The binder covers a stretch of β-sheet on the ribosomal protein S18-alanine N-acetyltransferase from Vogesella, together with the neighbouring loops and one side of a helix. This surface mixes nonpolar and aromatic side chains with charges of both signs. All structures here are computed, and the effects on binding, however plausible, are predicted rather than measured.

Target sequence: MAELCRIVDVLAAADIANAEAASTTHPWSSTMYAESIEGQDQVFAYHAEQQQAIGFAVLLQVLDEAHLQNVFICQPWQRLGHGRQLLQQLMQHAAKQGASRMLLEVRESNLAARQLYLSCGFRETGQRKHYYRTDSGPREHAILMEAQL

Starting binder sequence: SKRERIRRDYERYMDAIEKALLELNALAAASAGDDEALAEIERKRSEVRRLLWDVISGRQFALFDLDAGDDSEFSFEDFLR

Modelled complex:
């Protein structure tokens, strides 16, 4: 059974970023992971017992709210149900830390993630427009989602 | 450095947000039975939570731009406007 393991060594940041770049289209950078590990965030690896990591997540808890800032499943393990399991364990972890809700944002175009979050008890609560992109391409909105824990 | 300034400004905003939320929690507890006061407290809480989302997003954008080699100045004040 795979479990969450807290990452506290900033030297892991590059490996996490490389795994995400190989697995997703909008990866966090090594610097972003390093800042999370050194800061107030909780960075987790999701491990099978003797195996390499299946996925990773970044969680920030402020008082009774947990903000899921990033989560991904490494490419070899995708589409095998691990995303739901990881998300459920993150929700259980946050609840044990006293969170009453979990919040996240997800790209409007990421329909698979949105459906996964809905199936885990999240509801869509709003939308954020991303004014700050400098490219002239189409705007992509973020969908805000919340689950009671 | 730019990275250190981003971290310092982010932490300053995060500290202020947590303090504001704690103060609103205390005011809500002291306002039991005063429905108008509680409604105003919840409106202010929603405003602080919106700021929290913006600050979280601002750090992510600033660090992404830093790694992409963007040397332009980042300002949370400009981003949050």
């Amino acid at each position: 059974m795979a479990e969450l393991c807290r990452i506290v060594d900033v030297l892991a940041a590059a490996d996490i970023a490389n795994a995400e770049a190989a697995s997703t289209t909008h990866p966090w950078s090594s610097t972003m992971y390093a800042e999370s590990i050194e800061g107030q965030d909780q960075v987790f690896a999701y491990h099978a017992e003797q195996q390499q990591a299946i996925g990773f997540a970044v969680l920030l808890q402020v008082l009774d709210e947990a903000h899921l800032q990033n989560v991904f499943i490494c490419q070899p393990w995708q589409r095998l149900g691990h995303g739901r399991q990881l998300l459920q364990q993150l929700m259980q972890h946050a609840a044990k830390q006293g969170a009453s809700r979990m919040l996240l944002e997800v790209r409007e175009s990421n329909l698979a993630a949105r459906q996964l979050y809905l199936s885990c008890g999240f509801r869509e609560t709003g939308q954020r427009k991303h004014y700050y992109r400098t490219d002239s391409g189409p705007r992509e909105h973020a969908i805000l989602m919340e689950a009671q824990l | 450095s730019k990275r250190e300034r981003i971290r310092r400004d982010y932490e300053r905003y995060m500290d202020a947000i947590e303090k504001a939320l704690l103060e609103l929690n205390a005011l809500a507890a002291a306002s039991a039975g005063d429905d108008e006061a509680l409604a105003e407290i919840e409106r202010k809480r929603s405003e602080v939570r919106r700021l929290l989302w913006d600050v979280i997003s601002g750090r992510q954008f600033a660090l992404f731009d830093l790694d992409a080699g963007d040397d332009s100045e980042f300002s949370f004040e400009d981003f949050l406007r």

The 81-residue minibinder meets the target mainly through its second helix, with support from its first. All substitutions are in the binder, and each variant is built on and compared with the running best, initially the starting design.

## Variant 1: I56T+Q60R

I56T+Q60R is predicted to stabilize the complex. In the binder's second helix, Ile56 lies against target Leu60, His67 and Gln69, whereas the smaller Thr keeps only Gln69. Arg60 rests on target Trp28 and Met32 as Gln did, but lacks its hydrogen bond to Gln69. These contacts do not explain the gain, and neither substitution is tested alone. Both are carried forward.

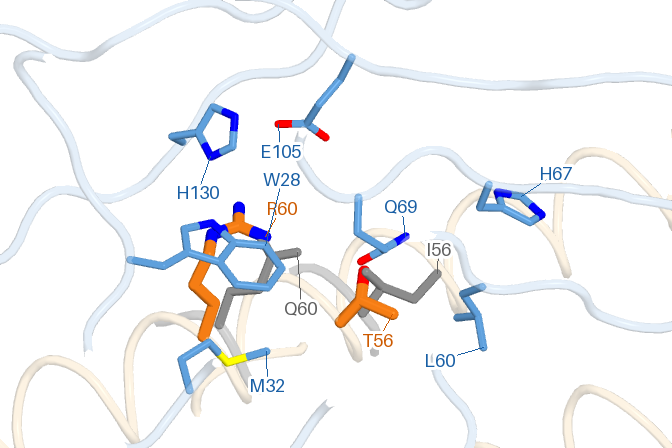
I56T+Q60R near target Trp28, Met32, Leu60, His67 and Gln69, with old side chains gray, new ones orange and target residues blue. Each close-up shows one of several predicted models, with close polar atoms joined by dashes; a bond that most other predictions lack is treated as absent in the text.

## Variant 2: R7Q+W53Q

R7Q+W53Q underperforms badly in silico. In the first helix, Gln7 loses Arg's salt bridges to target Glu35 and Glu38. Trp53 spreads over target Leu103, Leu104, Glu105, Arg128 and Leu144; Gln keeps only Glu105 and adds a backbone hydrogen bond to Tyr131. Losing the broad indole ring plausibly contributes.

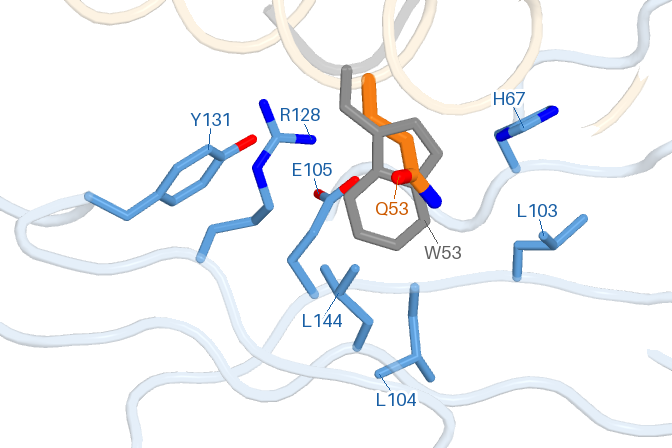
W53Q with target Leu103, Leu104, Glu105, Arg128 and Leu144.

## Variant 3: N25D+L63R

N25D+L63R is expected to hurt severely. Binder Asn25 only grazes target Leu63 and Asp64, while the binder's own Leu63 sits against target Met32 and Glu35. The variant cannot be placed reliably on the target, so its new contacts are unknown.

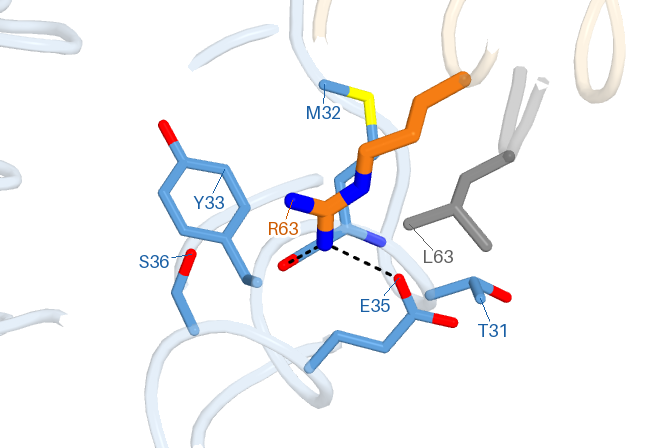
L63R beside target Thr31, Met32 and Glu35.

## Variant 4: L63R+D65N

L63R+D65N is predicted to destabilize the complex greatly. Binder Arg63 leaves target Met32 and scarcely reaches Glu35, while Asn65 loses Asp's faint contact with target Arg133. The recurrence of L63R suggests that a charged side chain poorly replaces leucine against methionine.

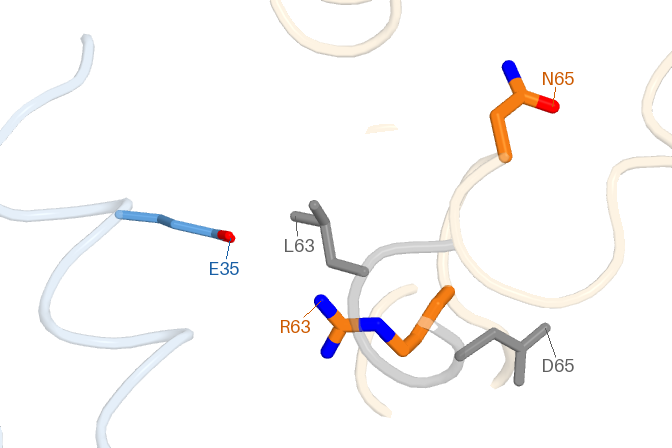
L63R+D65N near target Glu35, with the old binder laid onto the new pose.

## Variant 5: R12E

R12E performs about as well in silico as the running best, which stays. Neither Arg nor Glu at this first-helix position makes a lasting target contact, which probably explains why charge reversal is tolerated.

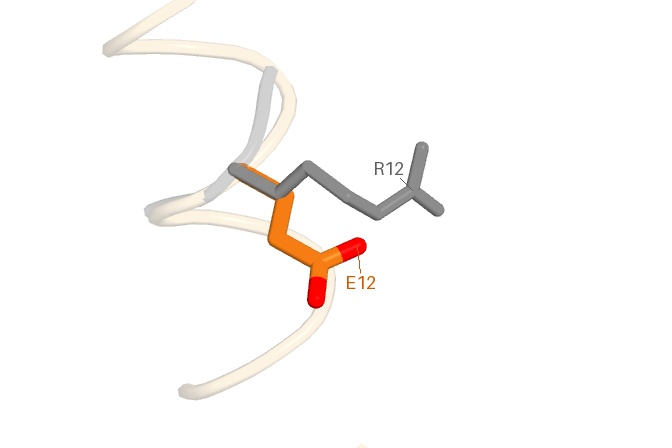
R12E, with no target residue close enough to draw.

## Variant 6: L21E+W53Y

With L21E+W53Y, the design falls far short in silico. The binder shifts, and its position 21 moves from target Val62 to Leu63, placing a carboxylate by a nonpolar side chain. Tyr53 gains target His67 and a hydrogen bond to the Leu104 backbone, but loses Leu103 and Arg128. Either the added charge or the smaller ring could be responsible.

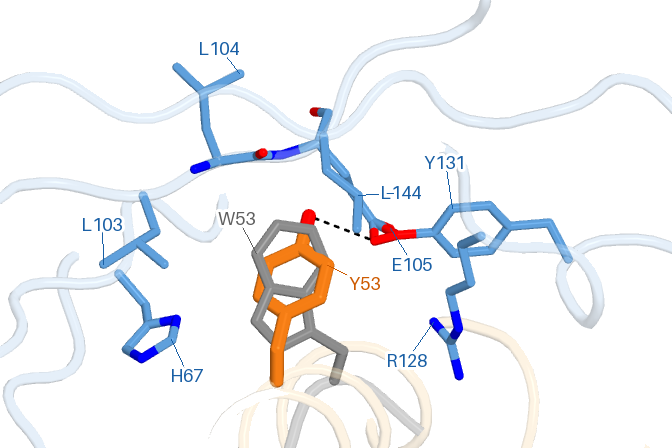
W53Y among target His67, Leu103, Leu104, Arg128 and Leu144.

## Variant 7: R59N+L63K

R59N+L63K is expected to hurt considerably. Binder Arg59 lies on target Met32 and pairs with Asp41; Asn instead hydrogen-bonds to the Tyr131 backbone. Lys63 finds no stable partner. Both positions thus abandon target Met32, a likely cost.

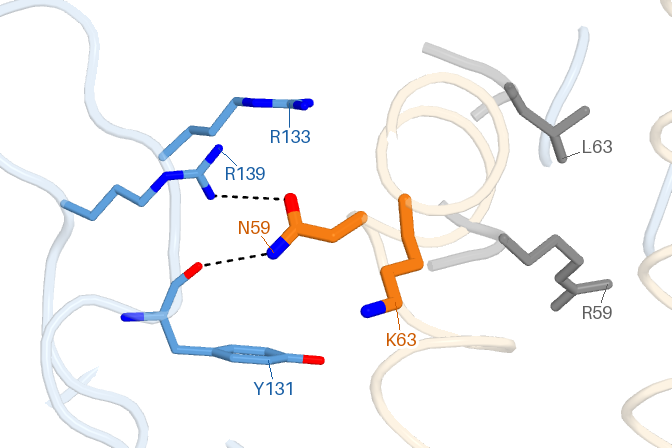
R59N+L63K near target Tyr131, Arg133 and Arg139, with the old binder laid onto the new pose.

## Variant 8: R60E

R60E is predicted to leave stability essentially unchanged, and is not retained. Binder Glu60 keeps Arg's contact with target Met32 but loses Trp28. A positive charge appears unnecessary here.

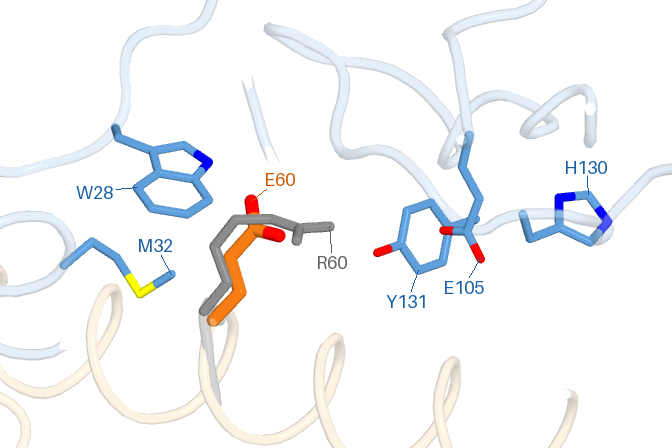
R60E with target Trp28, Met32 and Glu105.

## Variant 9: R7Y+R60K

R7Y+R60K is expected neither to help nor to hurt, and is set aside. In a shifted pose, binder Tyr7 replaces Arg's salt bridges with packing and a hydrogen bond to target Glu35. Lys60 trades target Trp28 and Met32 for Gln69 and a salt bridge to Glu105. Arg7 seems replaceable, which points tentatively to W53Q in variant 2.

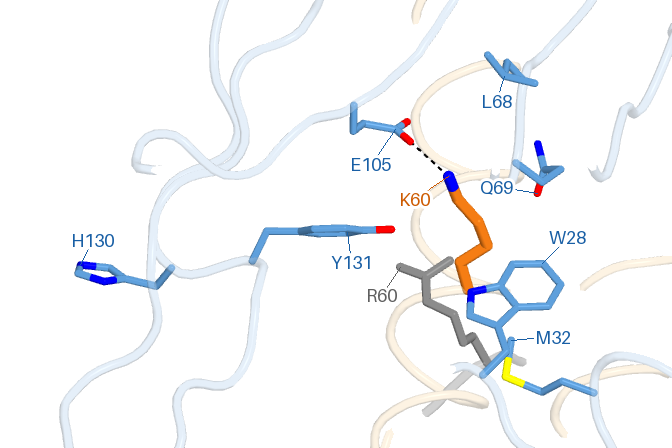
R60K among target Trp28, Met32, Gln69 and Glu105.

## Variant 10: F61Y

F61Y outperforms the running best in silico and is carried forward. Phe61, in the binder's second helix, barely reaches target Tyr131, whereas Tyr settles against both Tyr131 and Arg139. A hydroxyl-bearing ring plausibly suits these partly polar neighbours. The binder also shifts, gaining a salt bridge from Arg49 to target Asp64 and losing those to Glu38, so the benefit may not be wholly local.

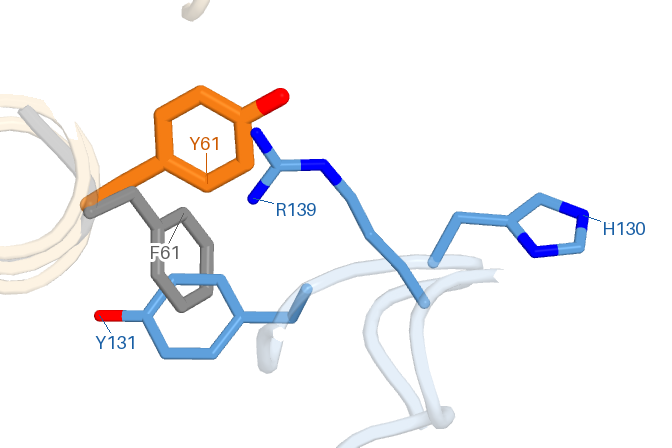
F61Y with target Tyr131 and Arg139, the old binder laid onto the new pose.

## Variant 11: R3N+D67V

For R3N+D67V, the prediction is a much less stable complex. Binder Asn3 gives up Arg's packing on target Thr31 and Glu35, including the Glu35 salt bridge. Val67 touches target Ser29 and Thr31 but cannot make Asp's hydrogen bond to Ser29. Either lost polar link may matter.

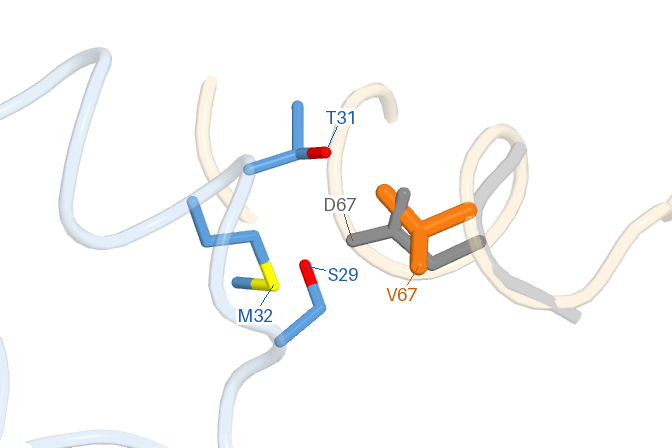
D67V beside target Ser29, Thr31 and Met32.

## Variant 12: R60N

R60N matches the running best in silico without replacing it. In the current pose, binder Arg60 contacts target Trp28 and Gln69 and pairs with Glu105. Asn offers just a hydrogen bond to Gln69, again suggesting a permissive position.

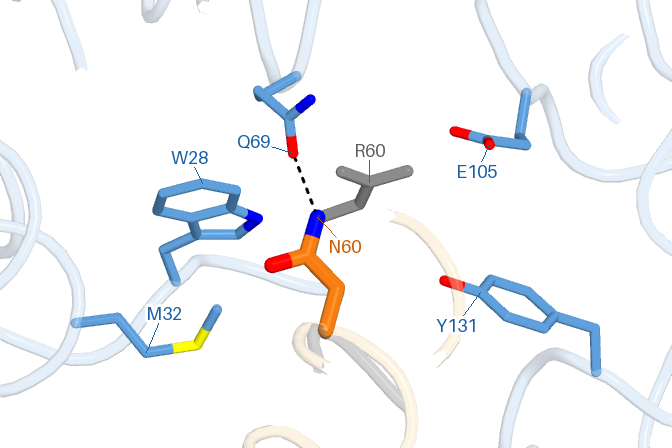
R60N with target Trp28, Gln69 and Glu105.

## Variant 13: E18A+L63T

E18A+L63T is predicted to destabilize the complex sharply. Binder Ala18 only brushes target Val62, on which Glu rested, and Thr63 loses target Met32. The pose shifts and binder Arg3 releases target Thr31 and Glu35. Both new side chains may be too short to sustain the packing.

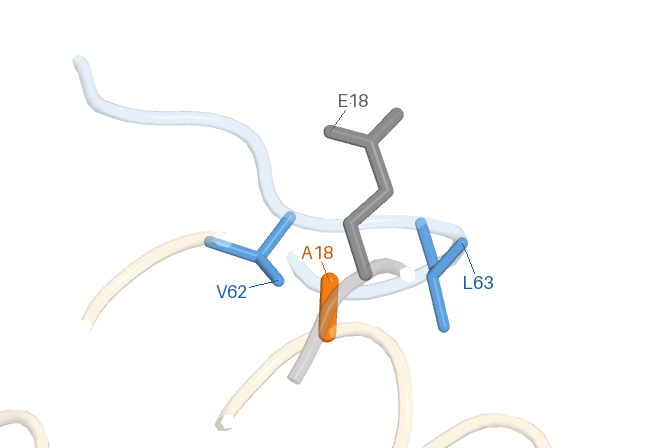
E18A beside target Val62 and Leu63.

## Variant 14: L52V

L52V is expected to hurt. Leu52, in the binder's second helix, spans target Val62 and His67, but Val reaches only His67. Since this substitution stands alone, leucine's extra length probably matters, though contacts elsewhere also rearrange.

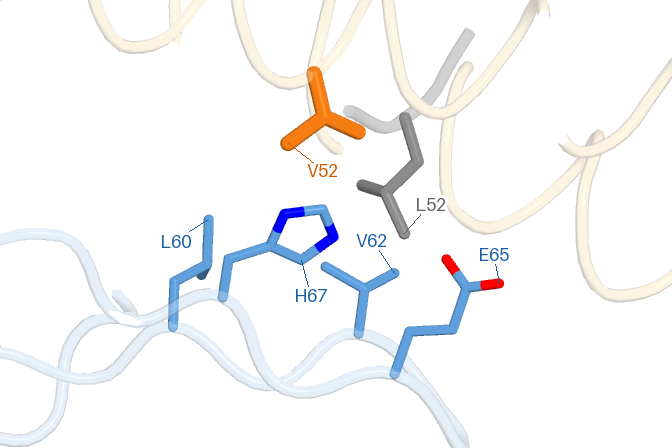
L52V with target Leu60, Val62, Glu65 and His67.

## Variant 15: F64L+D67E

F64L+D67E underperforms in silico. As the pose shifts, binder Leu64 leaves Phe's place on target Trp28 and Met32 and merely skims Pro27, Ser29 and Arg133. Glu67 keeps the hydrogen bond to target Ser29 and adds one to the Ser30 backbone, making lost aromatic packing the likelier cause.

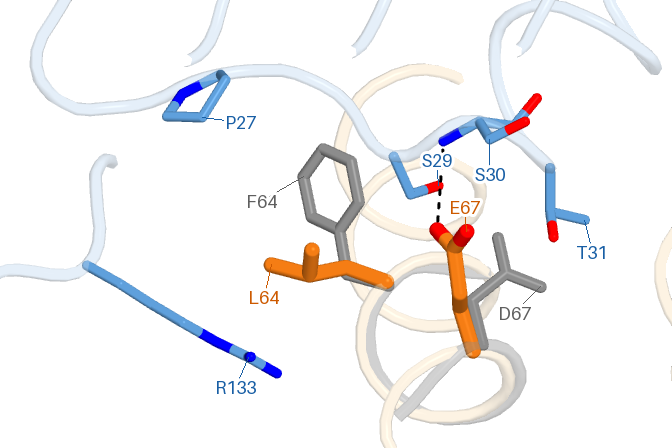
F64L+D67E near target Pro27, Ser29, Ser30 and Arg133, with the old binder laid onto the new pose.

## Variant 16: L22M

L22M has little predicted effect on stability and is not kept. In the binder's first helix, Met lies against target Leu63 just as Leu does, preserving the nonpolar contact.

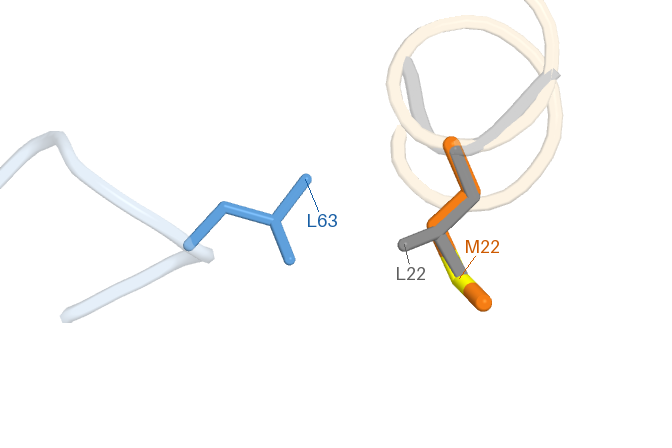
L22M beside target Leu63.

## Variant 17: L22I

L22I is expected to make little difference, so the binder keeps Leu22. Ile also meets target Leu63, suggesting that this contact accepts nonpolar side chains of different shapes.

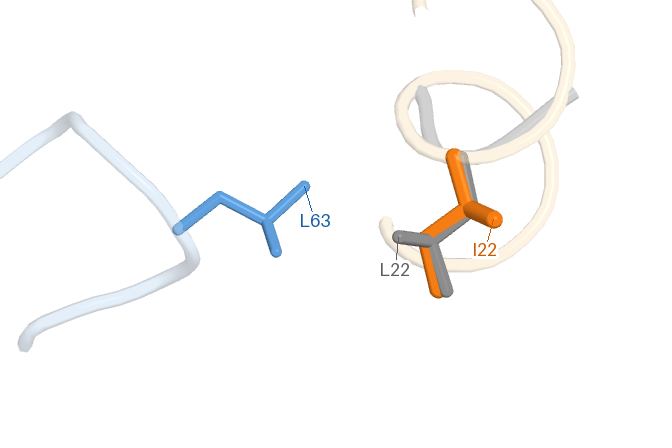
L22I beside target Leu63.

## Variant 18: R7N+S57D

R7N+S57D trails the running best by a wide margin in silico. Binder Arg7 has no lasting contact by now, and Asn gains a hydrogen bond to target Glu35. Ser57 hydrogen-bonds to target Glu105, Arg128 and Tyr131, whereas Asp only grazes Tyr131 in a shifted pose. A larger, negative side chain probably fits poorly beside Glu105.

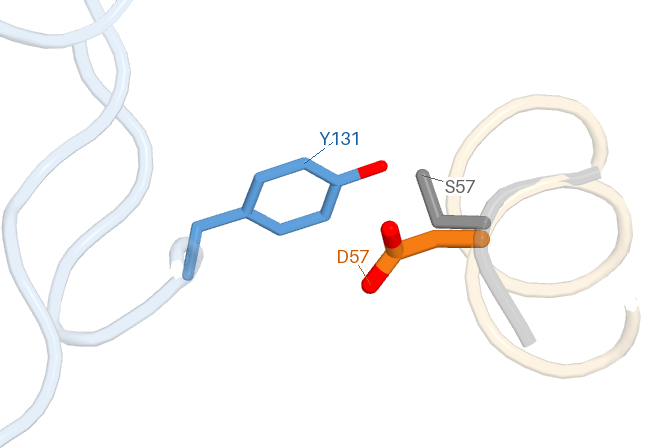
S57D near target Tyr131, with the old binder laid onto the new pose.

## Variant 19: E18Q+R50Y

E18Q+R50Y is predicted to destabilize the complex. Binder position 18 moves from target Val62 to Leu63, and Tyr50 meets target Arg128, where Arg had no firm contact. The accompanying shift costs binder Arg49 its salt bridge to target Asp64 and Leu52 its contact with Val62, perhaps outweighing the new packing.

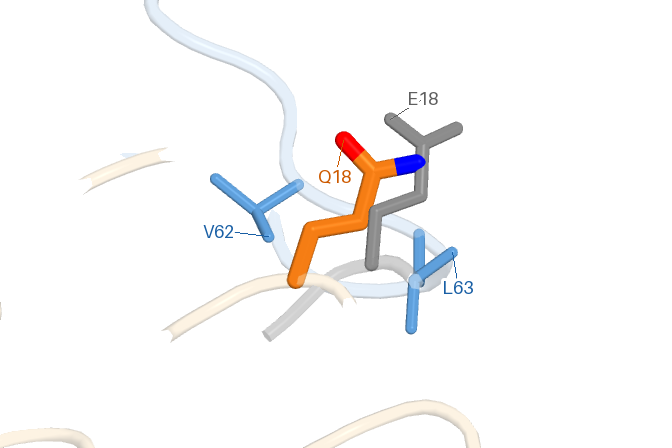
E18Q beside target Val62 and Leu63.

## The resulting design and the target's preferences

The overall best is variant 10, carrying I56T+Q60R+F61Y. It far outperforms the starting design in silico, and its interface is modelled with confidence.

Final binder sequence: SKRERIRRDYERYMDAIEKALLELNALAAASAGDDEALAEIERKRSEVRRLLWDVTSGRRYALFDLDAGDDSEFSFEDFLR

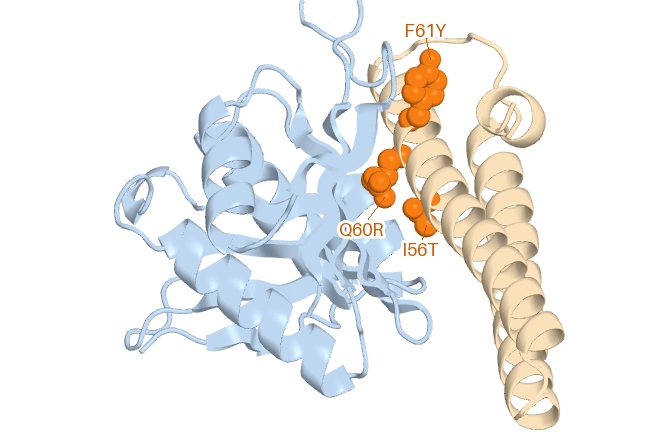
The final complex, with the target pale blue, the binder pale orange and side chains that differ from the start as orange spheres.

The predictions favor an interface carried by the binder's second helix. Single substitutions support Tyr61 against target Tyr131 and Arg139, and Leu52 across target Val62 and His67. Paired substitutions suggest, less directly, keeping the large Trp53 on the target's sheet, Leu63 on target Met32, and aromatic Phe64 on target Trp28 and Met32.

The favored polar contacts are small Ser57 between target Glu105 and Arg128, Arg3 and Arg59 facing target Glu35, and a hydrogen-bonding side chain at binder position 67 for target Ser29. Thr56, which hydrogen-bonds to target His67, arrives with a predicted gain but is never tested alone.

Binder position 12 tolerates charge reversal, position 22 accepts Leu, Met or Ile, and position 60 takes varied polar side chains. The predictions argue against shrinking binder residues 52, 53 or 64, placing a charged or small polar residue at 63, or adding a carboxylate at 57.